Side-chain swaps in a minibinder for a DUF4265 protein

A phenylalanine on one strand of the target touches both a loop and a helix of the starting 87-residue minibinder. That target is a DUF4265 domain-containing protein from Myxococcaceae. Every structure and binding effect described here is computed, not measured.

Target: MADSTGMVKVGFWDEDTQSVETLWATPLGQDRYRLENSPFFAYRVSFQDVVEAQPDPGGRLEFQRVVEKSGHRTVRVILDDVESPDAKPFMDGLRQRGCGYEGFQPKLLSIDLPPEVRLEDIKRYLIEQDVQWEHADPTYADLHPDEK

Starting binder: QWYREPLRRYELIIVGDDGEEVEVDAPSEPSEISEEERAALELLVERAERLAEEDEDKADQALFLVEVLEGALEAGSTKVLRVRPLR

Co-folded model of the target and the binder:
Amino acid sequence: MADSTGMVKVGFWDEDTQSVETLWATPLGQDRYRLENSPFFAYRVSFQDVVEAQPDPGGRLEFQRVVEKSGHRTVRVILDDVESPDAKPFMDGLRQRGCGYEGFQPKLLSIDLPPEVRLEDIKRYLIEQDVQWEHADPTYADLHPDEK
Amino acid sequence: QWYREPLRRYELIIVGDDGEEVEVDAPSEPSEISEEERAALELLVERAERLAEEDEDKADQALFLVEVLEGALEAGSTKVLRVRPLR
Repeated sequence: MADSTGMVKVGFWDEDTQSVETLWATPLGQDRYRLENSPFFAYRVSFQDVVEAQPDPGGRLEFQRVVEKSGHRTVRVILDDVESPDAKPFMDGLRQRGCGYEGFQPKLLSIDLPPEVRLEDIKRYLIEQDVQWEHADPTYADLHPDEK
Repeated sequence: QWYREPLRRYELIIVGDDGEEVEVDAPSEPSEISEEERAALELLVERAERLAEEDEDKADQALFLVEVLEGALEAGSTKVLRVRPLR
């Protein structure tokens, strides 16, 4: 059901954990939706991607596939506490480098890299900050297809 | 300009072993985790821990998830925030 901003929820099923992450999305017509979140848990989808979604038997929209990649990418970090004063310089550094972010508190930031931000610049920053982090979109496996 | 205006009512839905769904809400203001939500999050942690033990290719992702969820369980509350450029 759409809220006052005209957005609807799209569910992202994870078979391994039997869970659904819901993301807000703008309807574009013809079963297409533009994502309005940087996902906390789903992989290979990012802010502003266009996806196809279809109603499940209960009427909830369920993600089917990515229709168009936006050029945004996603990485995620774990901090001790995103609201700690100690976290502020780290998060300010993300903003200075052009990134947005969403927090699933207390520990998680999902970092949005707009198309003009280079993944390697953010990767270097995260390594320099010595934080625990992961590739979400593209995934590590996507970036290193010749490994494992 | 940047703004802090999280989208409301982030939901994570956990499907129990009996097929029953539990919604864990994470609003823009801190919300105490209910006993039902805590149980659902603990089940999700258990599933992620099992995945980490059973699937080498997904172990790092699964353990990342465990750390995140245990943080929320320890805090006893959930909250989301969002910071993005205004343009």

Each variant is compared with the parent sequence, the best design so far. Residues belong to the binder unless identified as the target's.

What do Arg8→Val and Arg47→Tyr do?

Result: Computed binding is about the same, so the parent stays. Loop residue Val8 touches target Asp3. In helix 1, Tyr47 keeps arginine's packing, trading a hydrogen bond to target Thr17 for one to target Gln18.

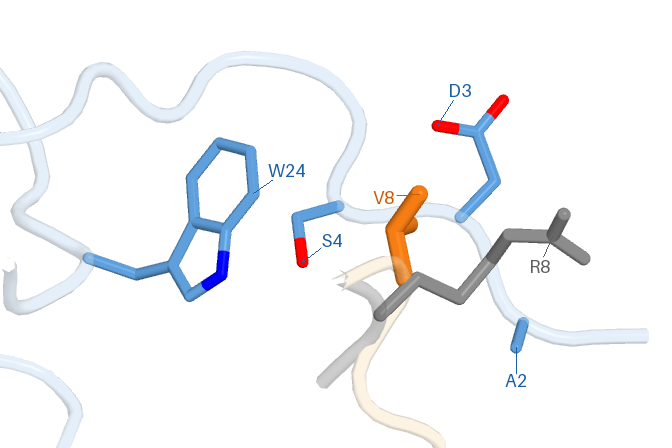
Arg8→Val (old side chain gray, new orange) beside target Asp3 and Trp24 (blue). The close-ups each come from a single predicted structure, whose polar contacts are dashed; the text follows the consensus of the predictions, so the two can differ.

How do Phe64→Trp, Arg82→Ala and Val83→Ile fare?

Result: Predicted binding holds level, and none is kept. On helix 2, Trp64 occupies phenylalanine's site among target Ile78, Leu108 and Trp133. Strand 4 loses a salt bridge to target Glu102 and contact with target Arg95, but keeps its backbone pairing.

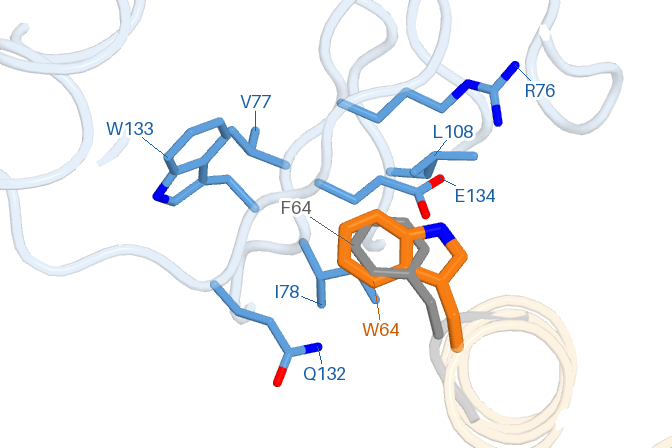
Phe64→Trp among target Ile78, Leu108 and Trp133.

What follows from Leu12→Lys, Leu44→Phe and Phe64→Leu?

Result: Computed binding goes down sharply, and the parent stands. Lys12 loses leucine's contact with target Phe41, and Leu64 reaches only target Ile78. These hydrophobic losses probably outweigh Phe44's added contact with target Ser19.

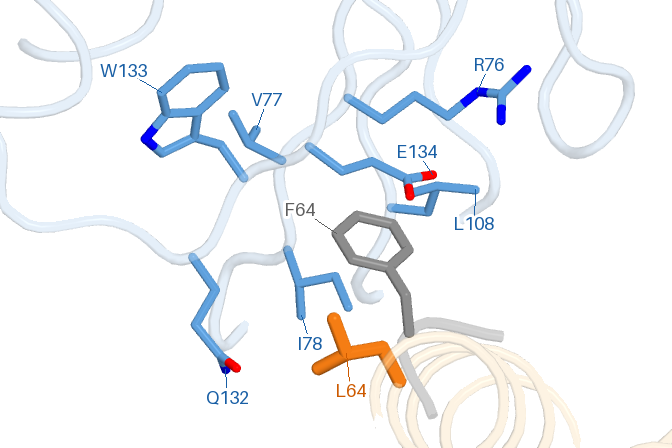
Phe64→Leu among target Ile78, Leu108 and Trp133.

What about Thr78→Val with Leu81→Phe?

Result: The pair is predicted to improve binding and enters the parent sequence. Val78, in a loop, gains contact with target Phe104, while Phe81 on strand 4 extends to target Val82. Either could help by burying more nonpolar surface.

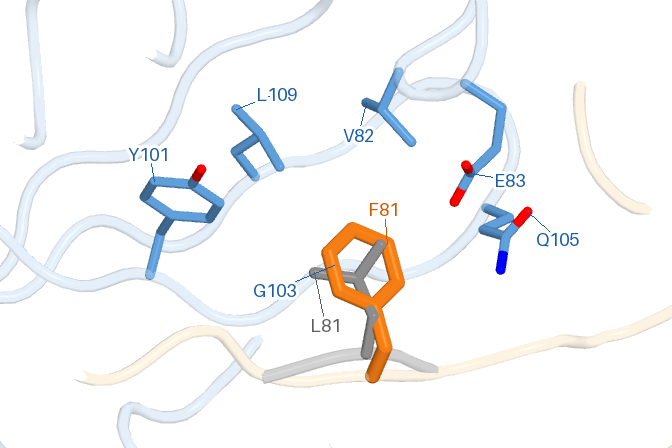
Leu81→Phe near target Val82, Tyr101 and Gly103.

How do Tyr10→Arg, Ile14→His and Gln61→Leu compare?

Result: They are predicted to impair binding severely and are dropped. Arg10 forms salt bridges with target Glu21 and Glu102 but leaves target Phe104, and Ile13 loses packing against target Val20. Contacts at 14 and 61 hardly change, leaving the size of the loss unexplained.

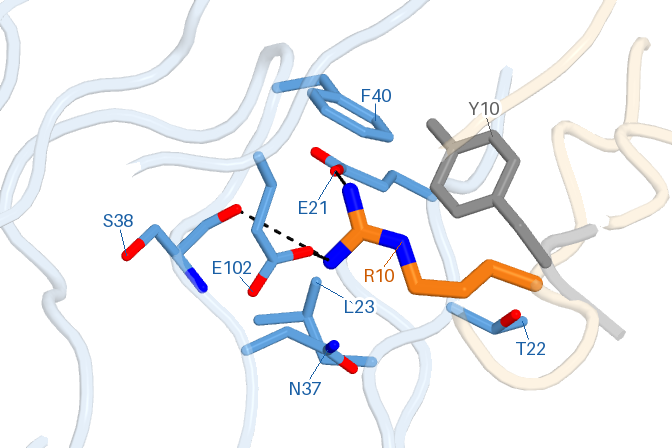
Tyr10→Arg near target Glu21, Phe40 and Glu102.

What happens with Arg8→Gln and Gly71→Trp?

Result: Computed binding goes down, so neither is kept. Gln8 loses packing and a backbone hydrogen bond with target Trp24. Trp71 reaches target Pro106 and Lys107 from helix 2, though its bulk may fit poorly where glycine sat.

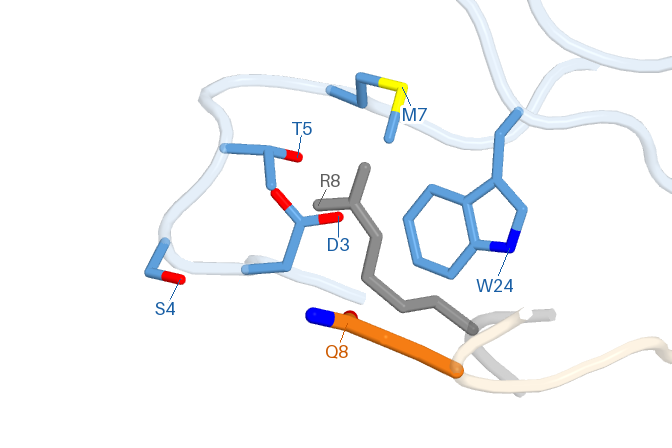
Arg8→Gln near target Asp3, Ser4 and Trp24.

What comes of Glu67→Ile, Lys79→Trp and Phe81→Trp?

Result: Predicted binding barely moves, and the parent stays. Ile67 meets target Ile78 as glutamate does. Trp79 rests against target Glu83 and Trp81 hydrogen-bonds to it, without net benefit.

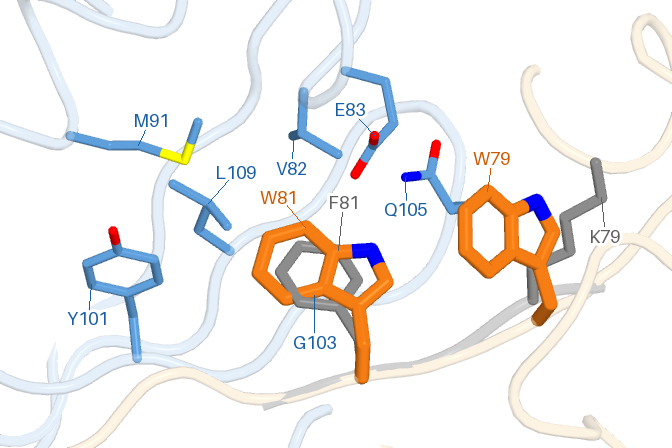
Phe81→Trp and Lys79→Trp near target Glu83 and Gln105.

And Tyr10→Asp, Val80→Ala and Phe81→Trp?

Result: This variant is predicted to impair binding and is discarded. Asp10 brings negative charge near target Glu21 and Glu102, and positions 10, 78 and 80 lose target Phe104. Repulsion and lost packing are likelier causes than Trp81, which also appears in the preceding, neutral variant.

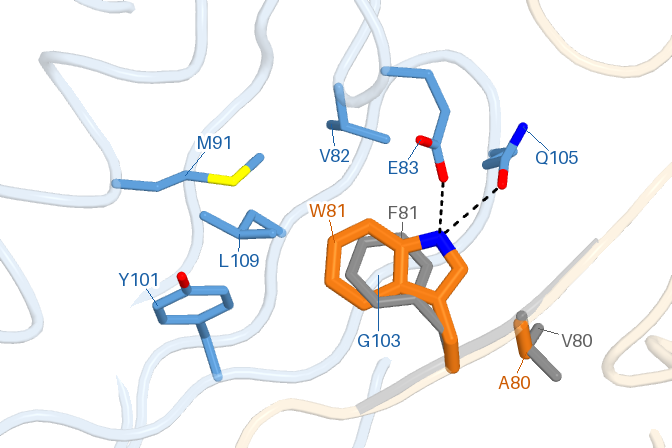
Phe81→Trp and Val80→Ala with target Val82, Glu83 and Met91.

What do Glu67→Thr, Lys79→Ala and Leu86→Glu do?

Result: Computed binding goes up, and all three join the parent sequence. Thr67 still touches target Ile78, Ala79 keeps its backbone pairing with target Gln105, and Glu86 has no lasting partner. Ala75 gains target Pro106 while Val78 slips from target Phe104, so the contacts offer no clear explanation.

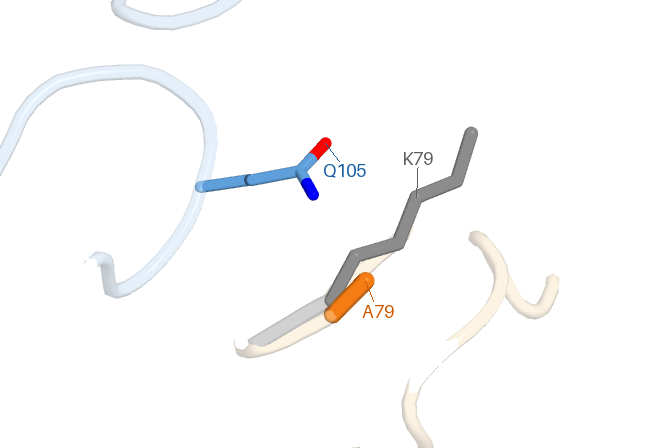
Lys79→Ala beside target Gln105.

How do Arg8→Pro and Phe81→Trp fare?

Result: Predicted binding is essentially unchanged, and neither is adopted. Pro8 keeps target Trp24 but gives up arginine's other contacts, including a salt bridge to target Asp3. Trp81's hydrogen bond to target Glu83 may compensate, or both changes may matter little.

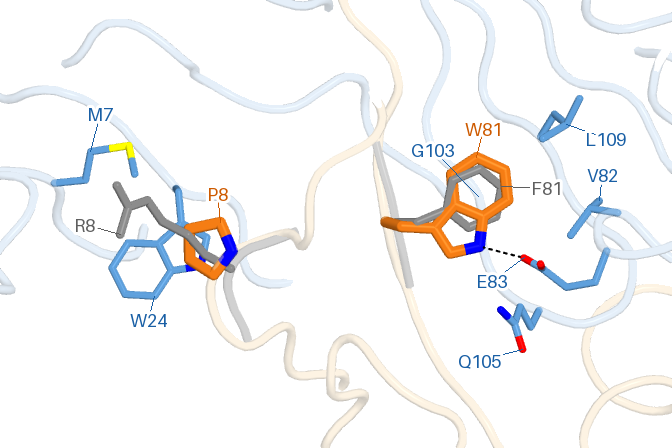
Phe81→Trp and Arg8→Pro with target Trp24 and Glu83.

What about Arg4→Glu, Arg8→Pro and Ala79→Trp?

Result: Computed binding stays level, leaving the parent in place. Positions 4 and 8 lose salt bridges to target Glu83 and Asp3, while Trp79 leans on target Glu83. Those bridges seem dispensable in this combination.

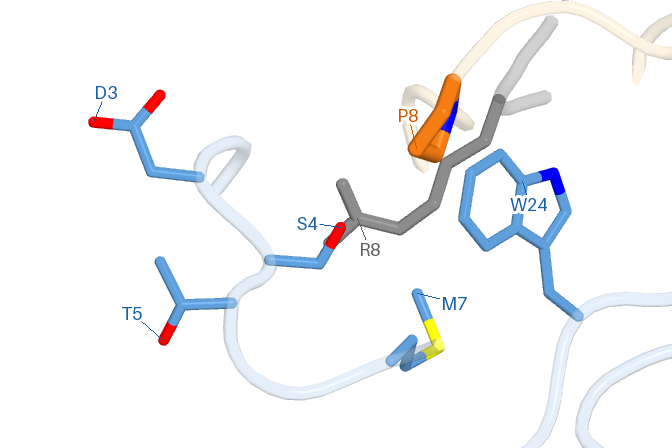
Arg8→Pro near target Asp3, Met7 and Trp24.

What follows from Val78→Ser, Ala79→Glu and Phe81→Tyr?

Result: Computed binding goes down steeply, and the swaps are dropped. Glu79 sits near target Glu83 and may repel it. Ser78 no longer grazes target Phe104, and Tyr81 loses target Gln105 and Leu109, suggesting that added polarity suits this stretch poorly.

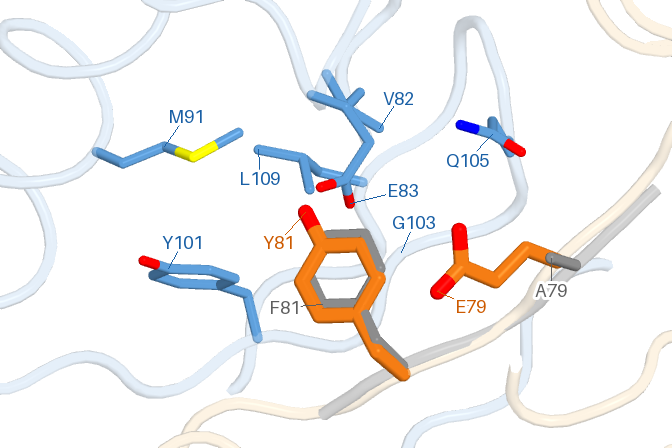
Phe81→Tyr and Ala79→Glu near target Glu83, Gln105 and Leu109.

What happens with Phe64→Tyr and Leu69→Tyr?

Result: Together they are predicted to impair binding, so the parent remains. Tyr64 hydrogen-bonds to the backbone of target Arg76 and Val77 but loses packing, notably against target Trp133. Tyr69 settles against target Phe41. Burying hydroxyl groups may cost more than the new contacts repay.

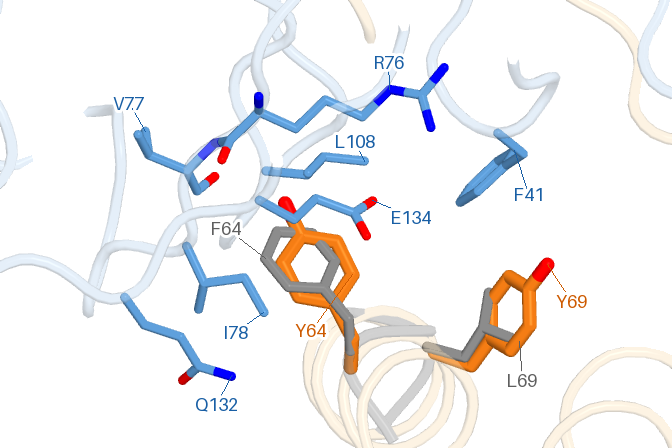
Phe64→Tyr and Leu69→Tyr near target Phe41, Arg76 and Val77.

How do Ala79→Lys and Phe81→Leu compare?

Result: Computed binding goes down, and neither reversion is kept. Backbone pairing survives, but Leu81 falls short of target Val82 and Leu109. That suggests the ring matters, although Lys79 may share the blame.

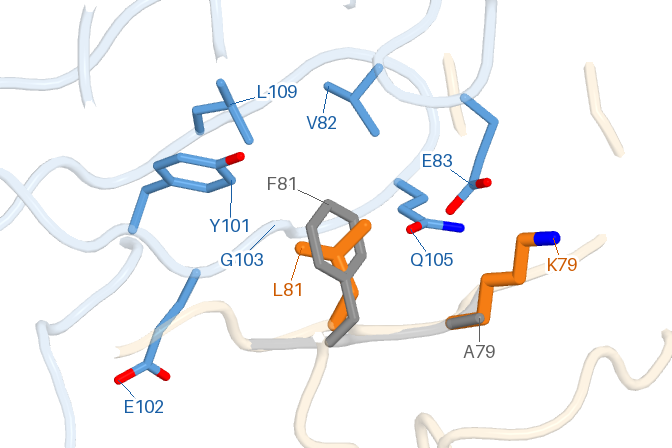
Phe81→Leu and Ala79→Lys near target Val82, Gln105 and Leu109.

What comes of Trp2→Tyr and Glu21→Asp?

Result: Little changes in predicted binding, and the parent stays. Tyr2 on strand 1 still lies against target Arg95 and Cys99, adding a hydrogen bond to the cysteine's backbone. The shorter Asp21 loses the salt bridge to target Arg60.

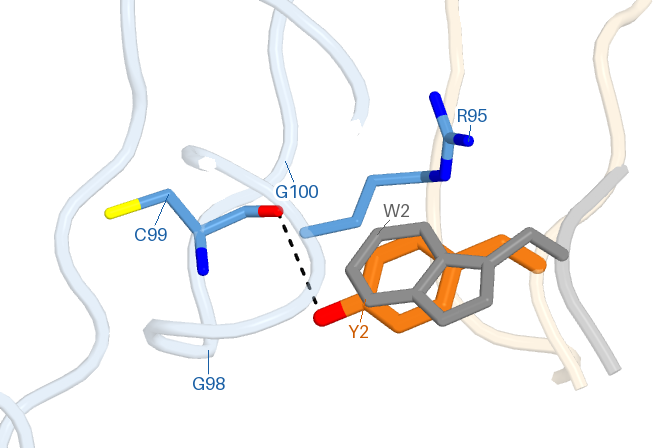
Trp2→Tyr beside target Arg95 and Cys99.

What do Glu11→Pro, Glu37→Gln and Ala72→Ile do?

Result: They are predicted to improve binding and are carried forward. Pro11 trades polar bonds with target Lys9 and Thr22 for packing against target Phe40 and Phe104. Ile72 also reaches target Phe104, while Gln37 stays off the interface. The loop appears to slide by one residue: Tyr10 now pairs with target Thr22, and Arg9 bridges target Glu21 and Glu102. Both the shift and the nonpolar packing may contribute.

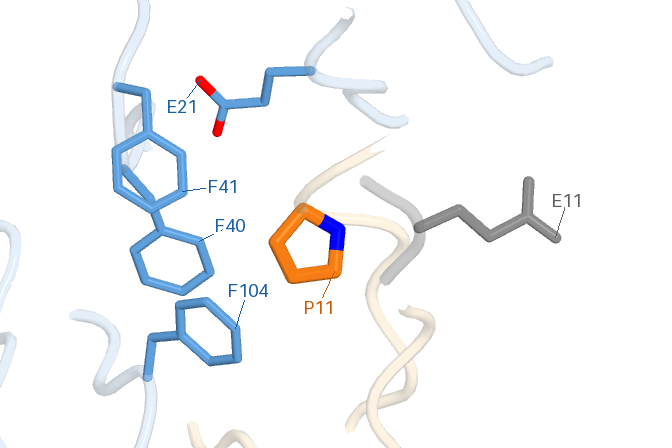
Glu11→Pro, with the old binder laid onto the new pose, near target Phe40 and Phe104.

That variant is the best overall, with predicted binding far above the start. It carries Glu11→Pro, Glu37→Gln, Glu67→Thr, Ala72→Ile, Thr78→Val, Lys79→Ala, Leu81→Phe and Leu86→Glu.

Final binder: QWYREPLRRYPLIIVGDDGEEVEVDAPSEPSEISEEQRAALELLVERAERLAEEDEDKADQALFLVTVLEGILEAGSVAVFRVRPER

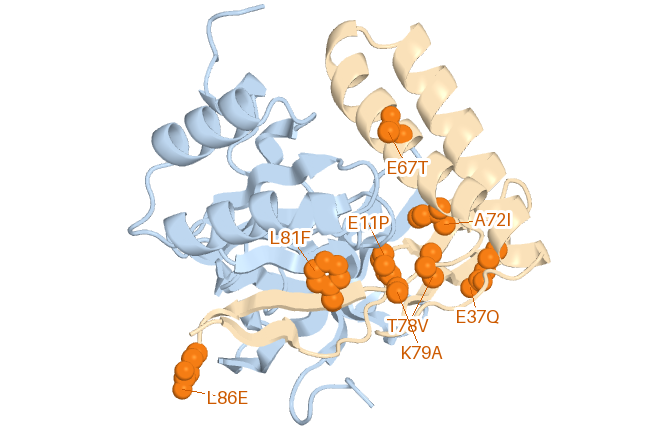
The final complex, target pale blue and binder pale orange, with side chains that differ from the start as orange spheres.

Because swaps always come in groups, preferences at single positions are inferences. The predictions favor a binder that pairs its backbone with two target strands: positions 10, 13 and 15 with target Thr22, Val20 and Gln18, and positions 79, 81 and 83 with target Gln105, Gly103 and Tyr101. They favor nonpolar side chains at 11, 12, 72, 78 and 80 around target Phe40, Phe41 and Phe104, and phenylalanine at 64 and 81, where tryptophan appears tolerated.

They disfavor variants with leucine or tyrosine at 64 or 81, charge at 10 or 12, or an acid at 79 near target Glu83. Covering the target's hydrophobic residues seems to matter more than keeping outlying salt bridges.